# Shaping a minibinder against a DUF721 domain

The target, a DUF721 domain-containing protein from Acididesulfobacter: MKTAYPKNLQENLSKNLPTNLKDILSDILKNKLKISDYDTLLLTTNWIDICGKDLGGKTKPKYIRGKTLTVFTDSPVLSFELNFLKDEFIQKINDYLTKLNENHREADNITDIKFKNVDY

The starting binder, 70 residues in three helices: SYVEMLRGVLRELLAVDQKFYAGETDPEAARILSNLIAASEKNLADKSEDNRDGLMDVFAMILEAIKNSN

Folding the sequences together gives this model.
């Protein structure tokens, strides 16, 4: 994966954001992104809370297409474990999205997760 | 399309940048905003449909910074 942003952007964002930017940037992303893309961002930033530190550190949600979330992992063992628990993850993910995204409706809930085994 | 989505985000960032300097001065906010605009413009200039992952990475960094700055 190719980095698309300069190093000083990452450095600036690791500091505290000024209060006047937090709400502005959040509203821009919430209102200008498609709901599936904004939901994906919310999953990415809360992934450790959803999956736990071990599994969340070895997987990465990438996109929602239709009602299916695609998750990247470099571990076939973790893919098997997550597929076994898929229905519980789907429910937890939808609960998080409903809580975190005021624009998320029941029709936007995911119904499936697909795992791709990739290097990253 | 992701090009249209990014153009919408970039327009909003540019509008905030103009209003921000016209009404108030906050050098830290201006610096952060300028870097976000530059990153968005770089992704638009690439013209590659495969550049979505780069754009989403930038947006995820923004949300992580928002979460961590509380």
């Amino acid at each position: 994966m190719k980095t698309a942003y300069p190093k000083n952007l990452q450095e600036n964002l690791s500091k505290n954001l000024p209060t006047n930017l937090k709400d502005i940037l959040s509203d821009i992303l919430k209102n200008k992104l498609k709901i599936s893309d904004y939901d994906t961002l919310l999953l990415t930033t809360n992934w450790i809370d959803i999956c736990g530190k071990d599994l969340g550190g070895k997987t990465k949600p990438k996109y929602i297409r239709g009602k299916t979330l695609t998750v990247f992992t470099d571990s076939p063992v973790l893919s098997f474990e997550l597929n076994f628990l898929k229905d519980e993850f789907i429910q937890k993910i939808n609960d998080y999205l409903t809580k975190l995204n005021e624009n998320h409706r029941e029709a936007d809930n995911i119904t499936d997760i697909k795992f791709k085994n990739v290097d990253y | 399309s992701y090009v249209e989505m990014l153009r919408g985000v970039l327009r909003e960032l540019l509008a905030v940048d103009q209003k921000f300097y016209a009404g108030e001065t906050d050098p830290e906010a201006a610096r952060i905003l300028s870097n976000l605009i530059a990153a968005s413009e770089k992704n638009l200039a690439d013209k590659s449909e495969d550049n979505r992952d780069g754009l989403m990475d930038v947006f995820a960094m923004i949300l992580e910074a928002i979460k961590n700055s509380n």

The site is largely helical and hydrophobic. In the starting complex, binder helix 1 lies along the target's I24, I28, K32 and L33, and helix 2 meets target L17, P18 and L21. Helix 3 covers target L25, L29 and L41 and reaches the charged D37 and K60.

Every structure and outcome here is a computed prediction, with no affinity measurement behind it. Each design is made from, and compared with, the best so far, called the working design. Swap positions always refer to the binder.

## 1. Positions 28, 55 and 70

Three swaps come together: E to V at position 28, L to P at position 55 and N to Q at position 70. The predicted effect is negative. Binder E28 had rested on target P18 and binder N70 had hydrogen-bonded to target K22, but the variant cannot be placed reliably. Position 55 had no stable target contact, yet proline could disrupt helix 3, making it a plausible, unproven culprit.

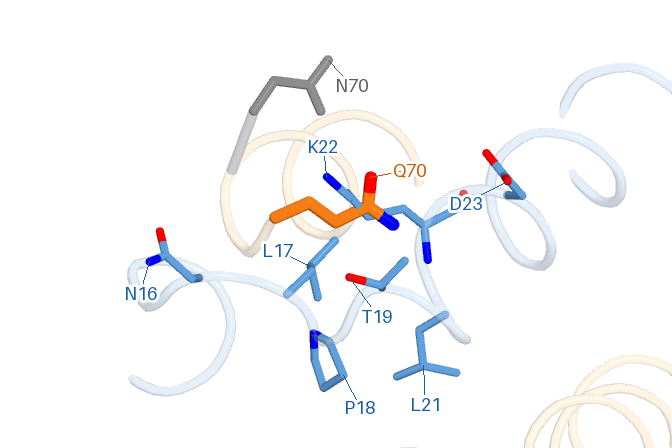
N to Q at position 70, laid onto the earlier pose near target N16, L17 and K22, with the old side chain gray, the new one orange and target residues blue. Dashes in these pictures mark polar contacts in a single prediction; the text goes by what most predictions agree on, which may be fewer bonds.

## 2. Position 31

R to K at position 31 is predicted to be tolerated. Both side chains are long and positive, and both only graze target N12 from helix 2. Small gains elsewhere bring no clear advantage, so the starting binder remains the working design.

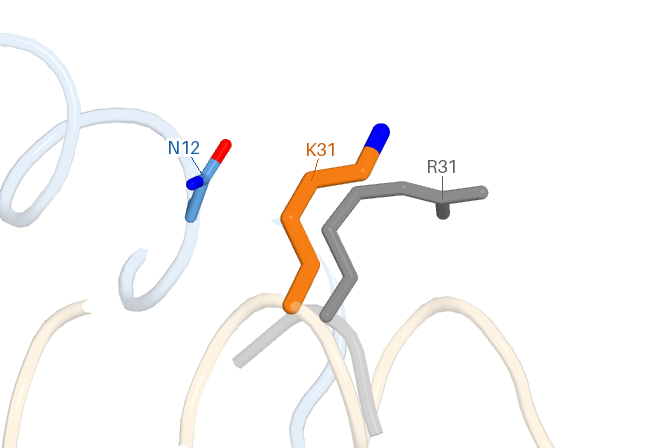
R to K at position 31, beside target N12.

## 3. Positions 32, 63 and 65

With I to L at position 32, L to Q at position 63 and A to F at position 65, computed binding stays about level. The pose shifts, and position 32 lets go of target L17 and L21. Binder Q63 keeps target L41 and T45 but loses L29 and Y38, while the larger F65 moves from target L13 and L17 to L21 and L25. Gains and losses may cancel, and none of the swaps is kept.

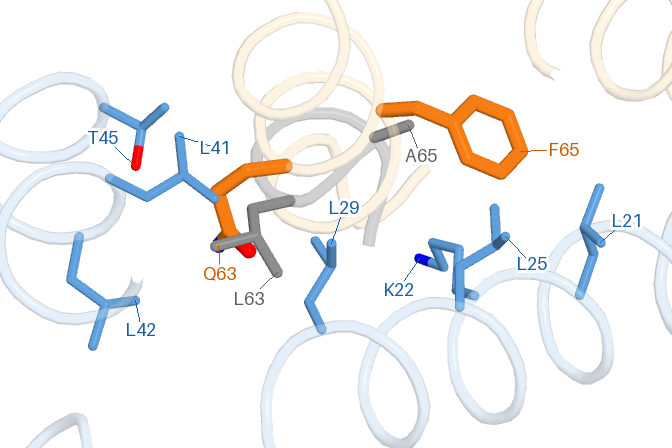
L to Q at position 63 and A to F at position 65, among target L21, L25, L41 and T45.

## 4. Positions 20, 21 and 29

This design combines F to Y at position 20, Y to F at position 21 and A to E at position 29. It is predicted to be advantageous and becomes the working design, with all three swaps.

Binder F20 had leaned on target N20, whereas tyrosine's hydroxyl allows a hydrogen bond to the backbone of target L21. Position 21 has no lasting contact either way, and binder E29 keeps target L21 while leaving P18. In the shifted pose, binder F59 also reaches target I28 and K32. The new hydrogen bond is an attractive explanation, but this design cannot separate the swaps.

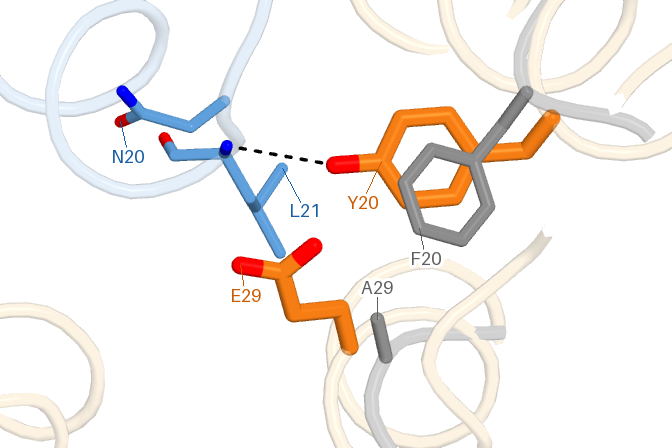
F to Y at position 20 and A to E at position 29 near target N20 and L21, with the old binder laid onto the new pose.

## 5. Positions 16, 33 and 53

Computed binding goes down sharply with V to I at position 16, L to M at position 33 and D to Q at position 53. Locally, little seems amiss: binder I16 adds target I28 to its contact with I24, binder M33 stays on target L21, and position 53 still only brushes target K62. However, the pose moves, pulling binder F59 off target I28 and K32 and breaking binder R52's hydrogen bond to the target K62 backbone. Which swap is responsible is unclear.

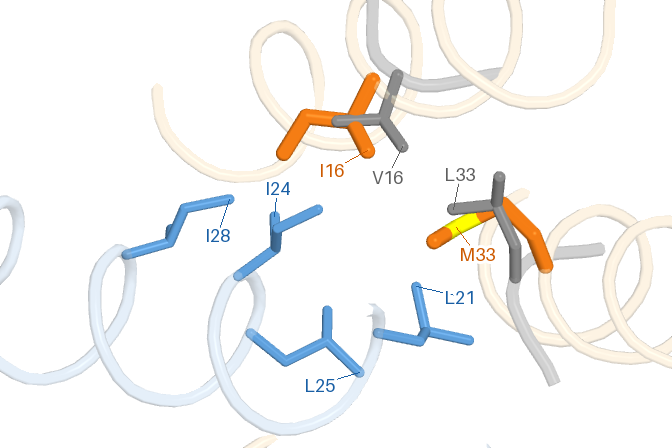
L to M at position 33 and V to I at position 16 near target L21, I24 and I28, with the old binder laid onto the new pose.

## 6. Position 63

L to D at position 63 is expected to hurt. Leucine sits against target L29, L41, L42 and T45, whereas aspartate hardly reaches the patch. A short, charged side chain probably gives up hydrophobic packing and is costly to shield from water. The longer, neutral glutamine was tolerated in design 3, though alongside other swaps.

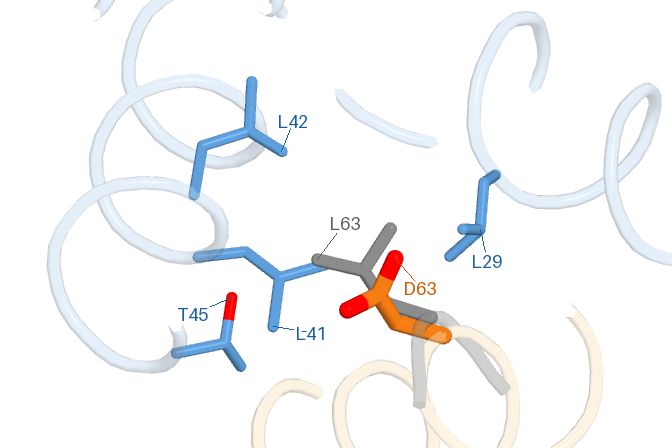
L to D at position 63, facing target L29, L41, L42 and T45.

## 7. Positions 8, 52 and 63

Three aromatics enter: G to W at position 8, R to W at position 52 and L to Y at position 63. The combination is predicted to be damaging. Binder W8 settles on target K32, and binder E12 loses its salt bridge to that lysine. Binder W52 touches target D37 but cannot reproduce arginine's salt bridge to it, and the hydrogen bond to the target K62 backbone disappears. Binder Y63 keeps target L42 and T45 while losing L29 and L41. Any of these losses could contribute.

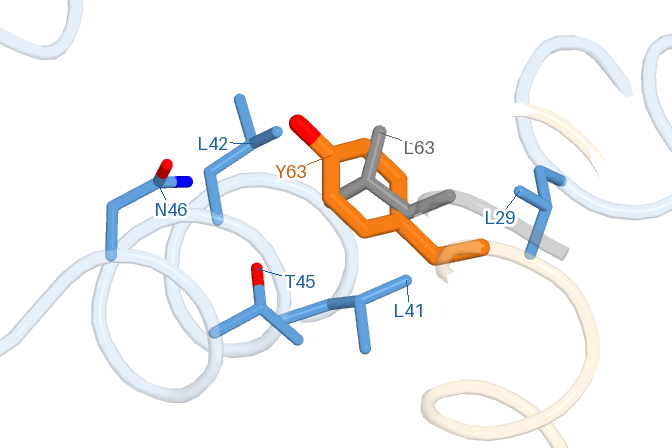
L to Y at position 63, with target L29, L41, L42, T45 and N46.

## 8. Position 21

F to Y at position 21 leaves computed binding essentially unchanged. Neither ring holds a stable target contact. This reverses one swap from design 4, suggesting that the gain there came from position 20, position 29 or both. The working design keeps F21.

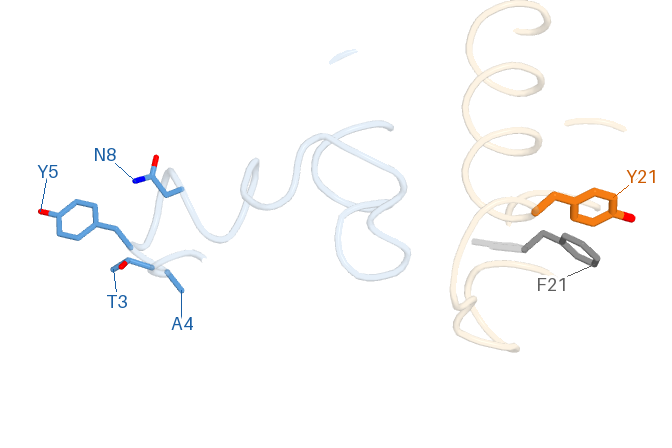
F to Y at position 21, with target T3, A4, Y5 and N8.

## 9. Positions 56, 63 and 67

For M to Q at position 56, L to Y at position 63 and K to I at position 67, the predicted effect is strongly negative. Binder Q56 trades packing against target D37 and L41 for a hydrogen bond to the target K62 backbone. Isoleucine cannot make binder K67's hydrogen bond to target N46, and as the pose shifts, binder R52 loses its salt bridge to target D37. Binder Y63 retains leucine's partners this time, so its share of the blame is uncertain.

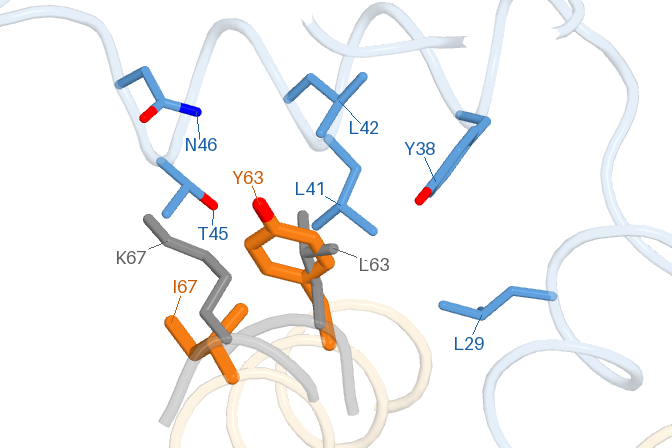
L to Y at position 63 and K to I at position 67, near target L41, L42, T45 and N46.

## 10. Position 21

F to I at position 21 is predicted to be tolerated. The branched side chain, like the ring, finds no regular partner on the target, so aromatic character appears unnecessary here. The working design stands.

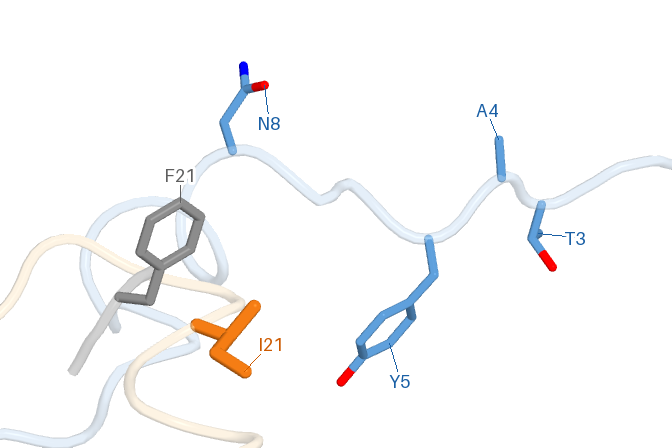
F to I at position 21, with target T3, A4, Y5 and N8.

## 11. Position 8

G to Q at position 8 is expected neither to help nor to hurt. Glycine scarcely meets target K32, while glutamine hydrogen-bonds to it. Such a bond may simply replace one with water, and the swap is not kept.

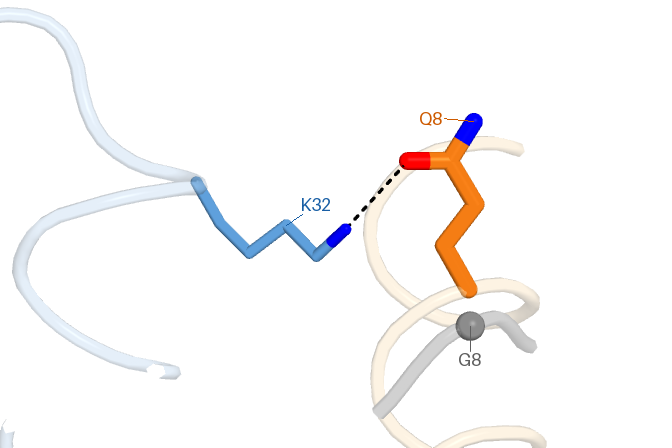
G to Q at position 8, beside target K32.

## 12. Position 29

Computed binding goes down with E to S at position 29. Serine still touches target L21, so the local contact does not explain the drop. The pose shifts, costing hydrogen bonds from binder Y2 to target D37 and from binder R52 to the target K62 backbone. Glutamate may support the earlier arrangement better, perhaps because it favors a helix more than serine does.

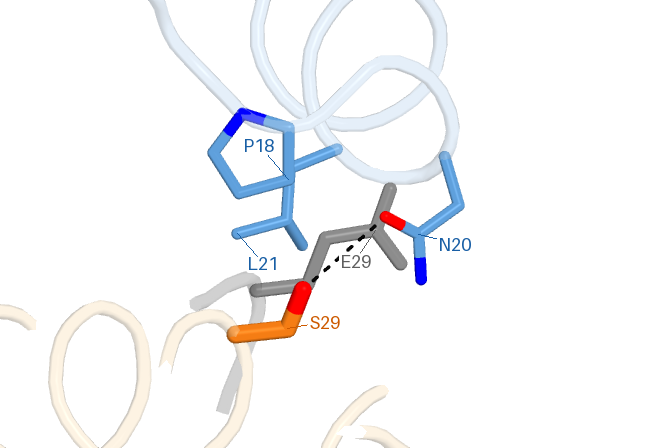
E to S at position 29 near target P18, N20 and L21, with the old binder laid onto the new pose.

## 13. Positions 21, 29 and 59

Together, F to Q at position 21, E to F at position 29 and F to E at position 59 are predicted to be severely damaging. No dependable pose emerges. Position 21 had no firm contact and binder E29 lay on target L21, but binder F59 was nestled among target I28, L29, K32, L33 and L41. Placing a charge in that mostly hydrophobic cluster is the likeliest cause, although it is not tested alone.

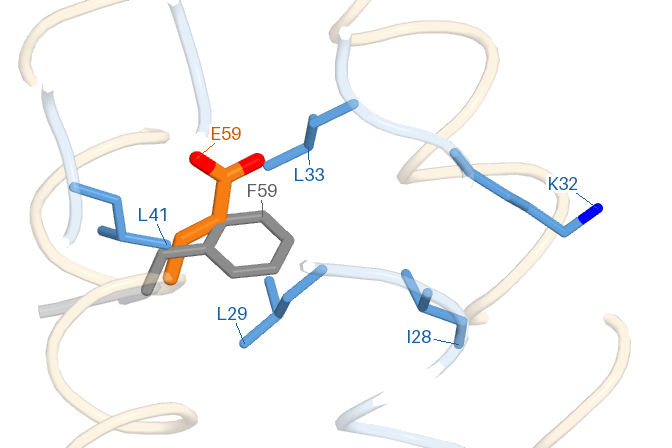
F to E at position 59, with target I28, L29, K32, L33 and L41.

## 14. Position 24

With E to T at position 24, computed binding goes up substantially, and this becomes the working design. The residue lies in the loop between helices 1 and 2 and has no persistent target contact before or after.

The pose nevertheless changes. Binder L13 gains target L25, binder Y2 gains target K34, and binder V9 moves from target I28 to L33, while binder E29 and I32 leave target L21. The benefit is presumably indirect: threonine may alter the loop, or removing a negative charge may change how the helices settle.

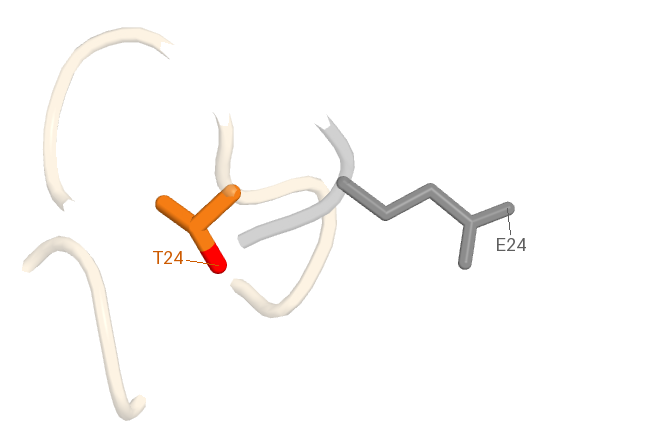
E to T at position 24, with the old binder laid onto the new pose and no target residue near enough to draw.

## 15. Position 53

The predicted effect of D to E at position 53 is neutral. The longer acid turns a glancing contact with target K62 into a salt bridge, and binder K67 pairs with target D49, but binder D57 loses target K60. These ion pairs seem to trade off, and D53 stays.

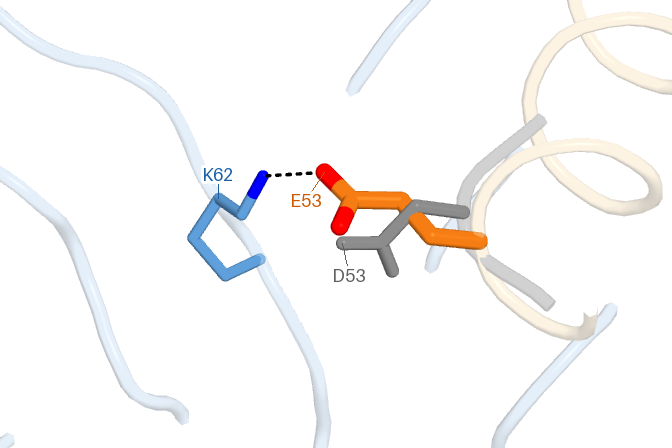
D to E at position 53, beside target K62.

## 16. Positions 9, 17 and 57

V to T at position 9, D to N at position 17 and D to E at position 57 are together predicted to be tolerated. Binder T9 keeps target K32 but loses L33, which binder L6 picks up. Binder N17 settles against target L25, and binder E57 gives up the salt bridge to target K60. That bridge looks dispensable in this setting. The working design is unchanged.

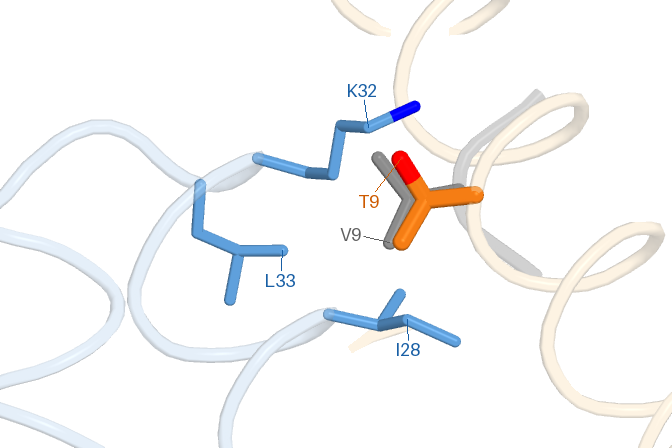
V to T at position 9, near target I28, K32 and L33.

## 17. Position 12

E to F at position 12 is expected to hurt badly. Glutamate both packs against target I28 and forms a salt bridge with target K32, whereas phenylalanine preserves only the packing. The pose shifts too, separating binder V16 from target I24 and breaking binder Y20's hydrogen bond to target N20. The charge pair probably helps hold helix 1 in place, though the ring's bulk may also matter.

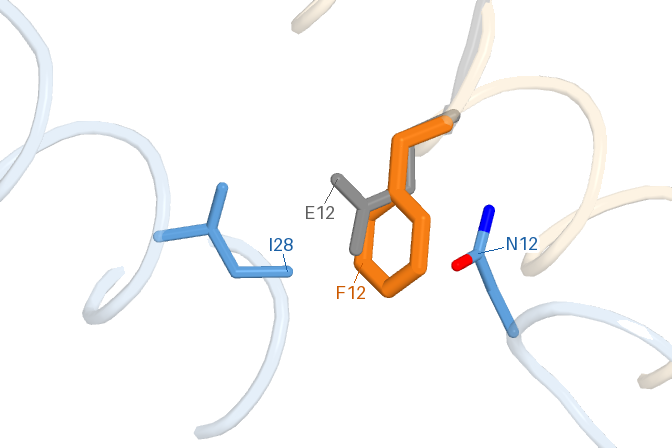
E to F at position 12 with target N12 and I28, the old binder laid onto the new pose.

## 18. Position 32

Computed binding hardly moves with I to Y at position 32. Tyrosine keeps target L17 and extends to target L13. This target loop seems to accommodate a larger side chain without rewarding it, so I32 stays.

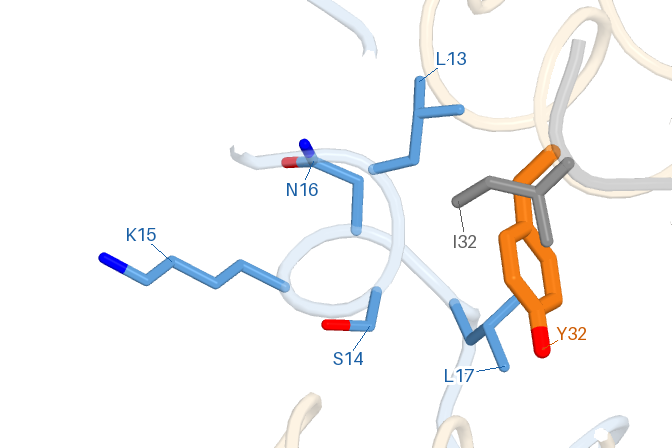
I to Y at position 32, along the target loop from L13 to L17.

## 19. Positions 2, 12 and 67

A design with Y to F at position 2, E to Y at position 12 and K to R at position 67 is predicted to be highly damaging. Binder F2 still lies against target K34 and D37 but lacks the hydroxyl that bonded to D37. Binder R67 preserves the hydrogen bond to the target T45 backbone. Binder Y12 keeps target I28 and loses the K32 salt bridge, echoing design 17. That makes position 12 the leading suspect, with position 2 possibly adding to the loss.

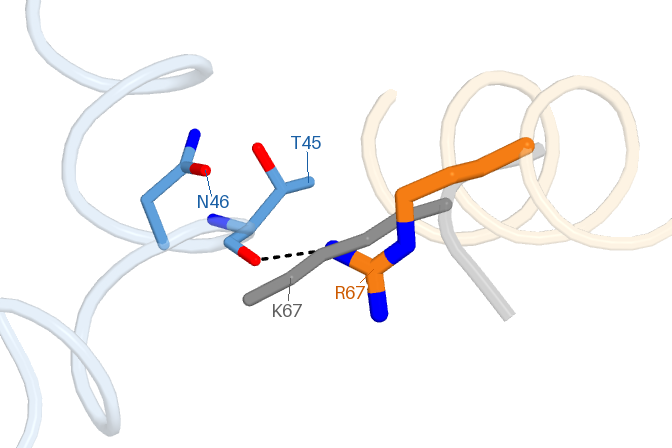
K to R at position 67 near target T45 and N46, with the old binder laid onto the new pose.

## What this target wants

The best overall is design 14, with a confidently modelled interface and predicted binding far above the start. It carries F to Y at position 20, Y to F at position 21, E to T at position 24 and A to E at position 29.

Its sequence: SYVEMLRGVLRELLAVDQKYFAGTTDPEEARILSNLIAASEKNLADKSEDNRDGLMDVFAMILEAIKNSN

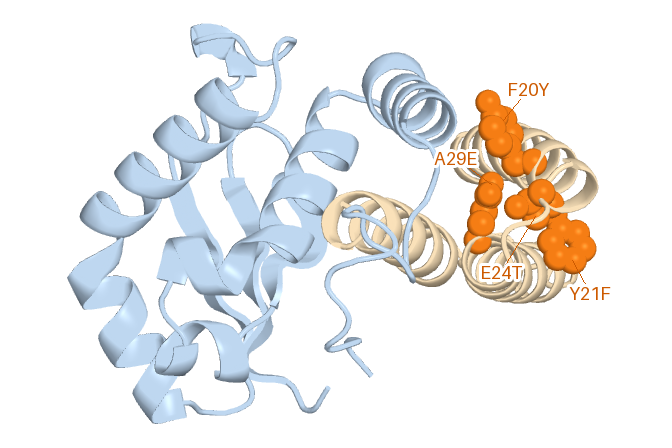
The whole final complex, target pale blue and binder pale orange, with side chains that differ from the start as orange spheres.

The predictions favor a hydrophobic center. Binder L13, V16, F59, I62, L63 and I66 together cover target I24, L25, I28, L29, L33, L41 and L42, although most of these binder positions are never varied alone. Acidic residues are best avoided at position 63 and probably at 59.

Around that center, they favor particular polar partners. The clearest is glutamate at position 12, paired with target K32, where both aromatic replacements fare poorly. Binder Y2 and R52 at target D37, Y20 at target N20, M56 on target L41 and K67 at the target T45 backbone are worth preserving, on evidence from combined swaps.

The predictions also prefer glutamate to serine at position 29 and threonine to glutamate at loop position 24, and they suggest caution with proline inside helix 3. Binder positions 21, 31 and 32 accept the single swaps tried, and extra polar contacts from positions 8 and 53 bring no clear predicted gain.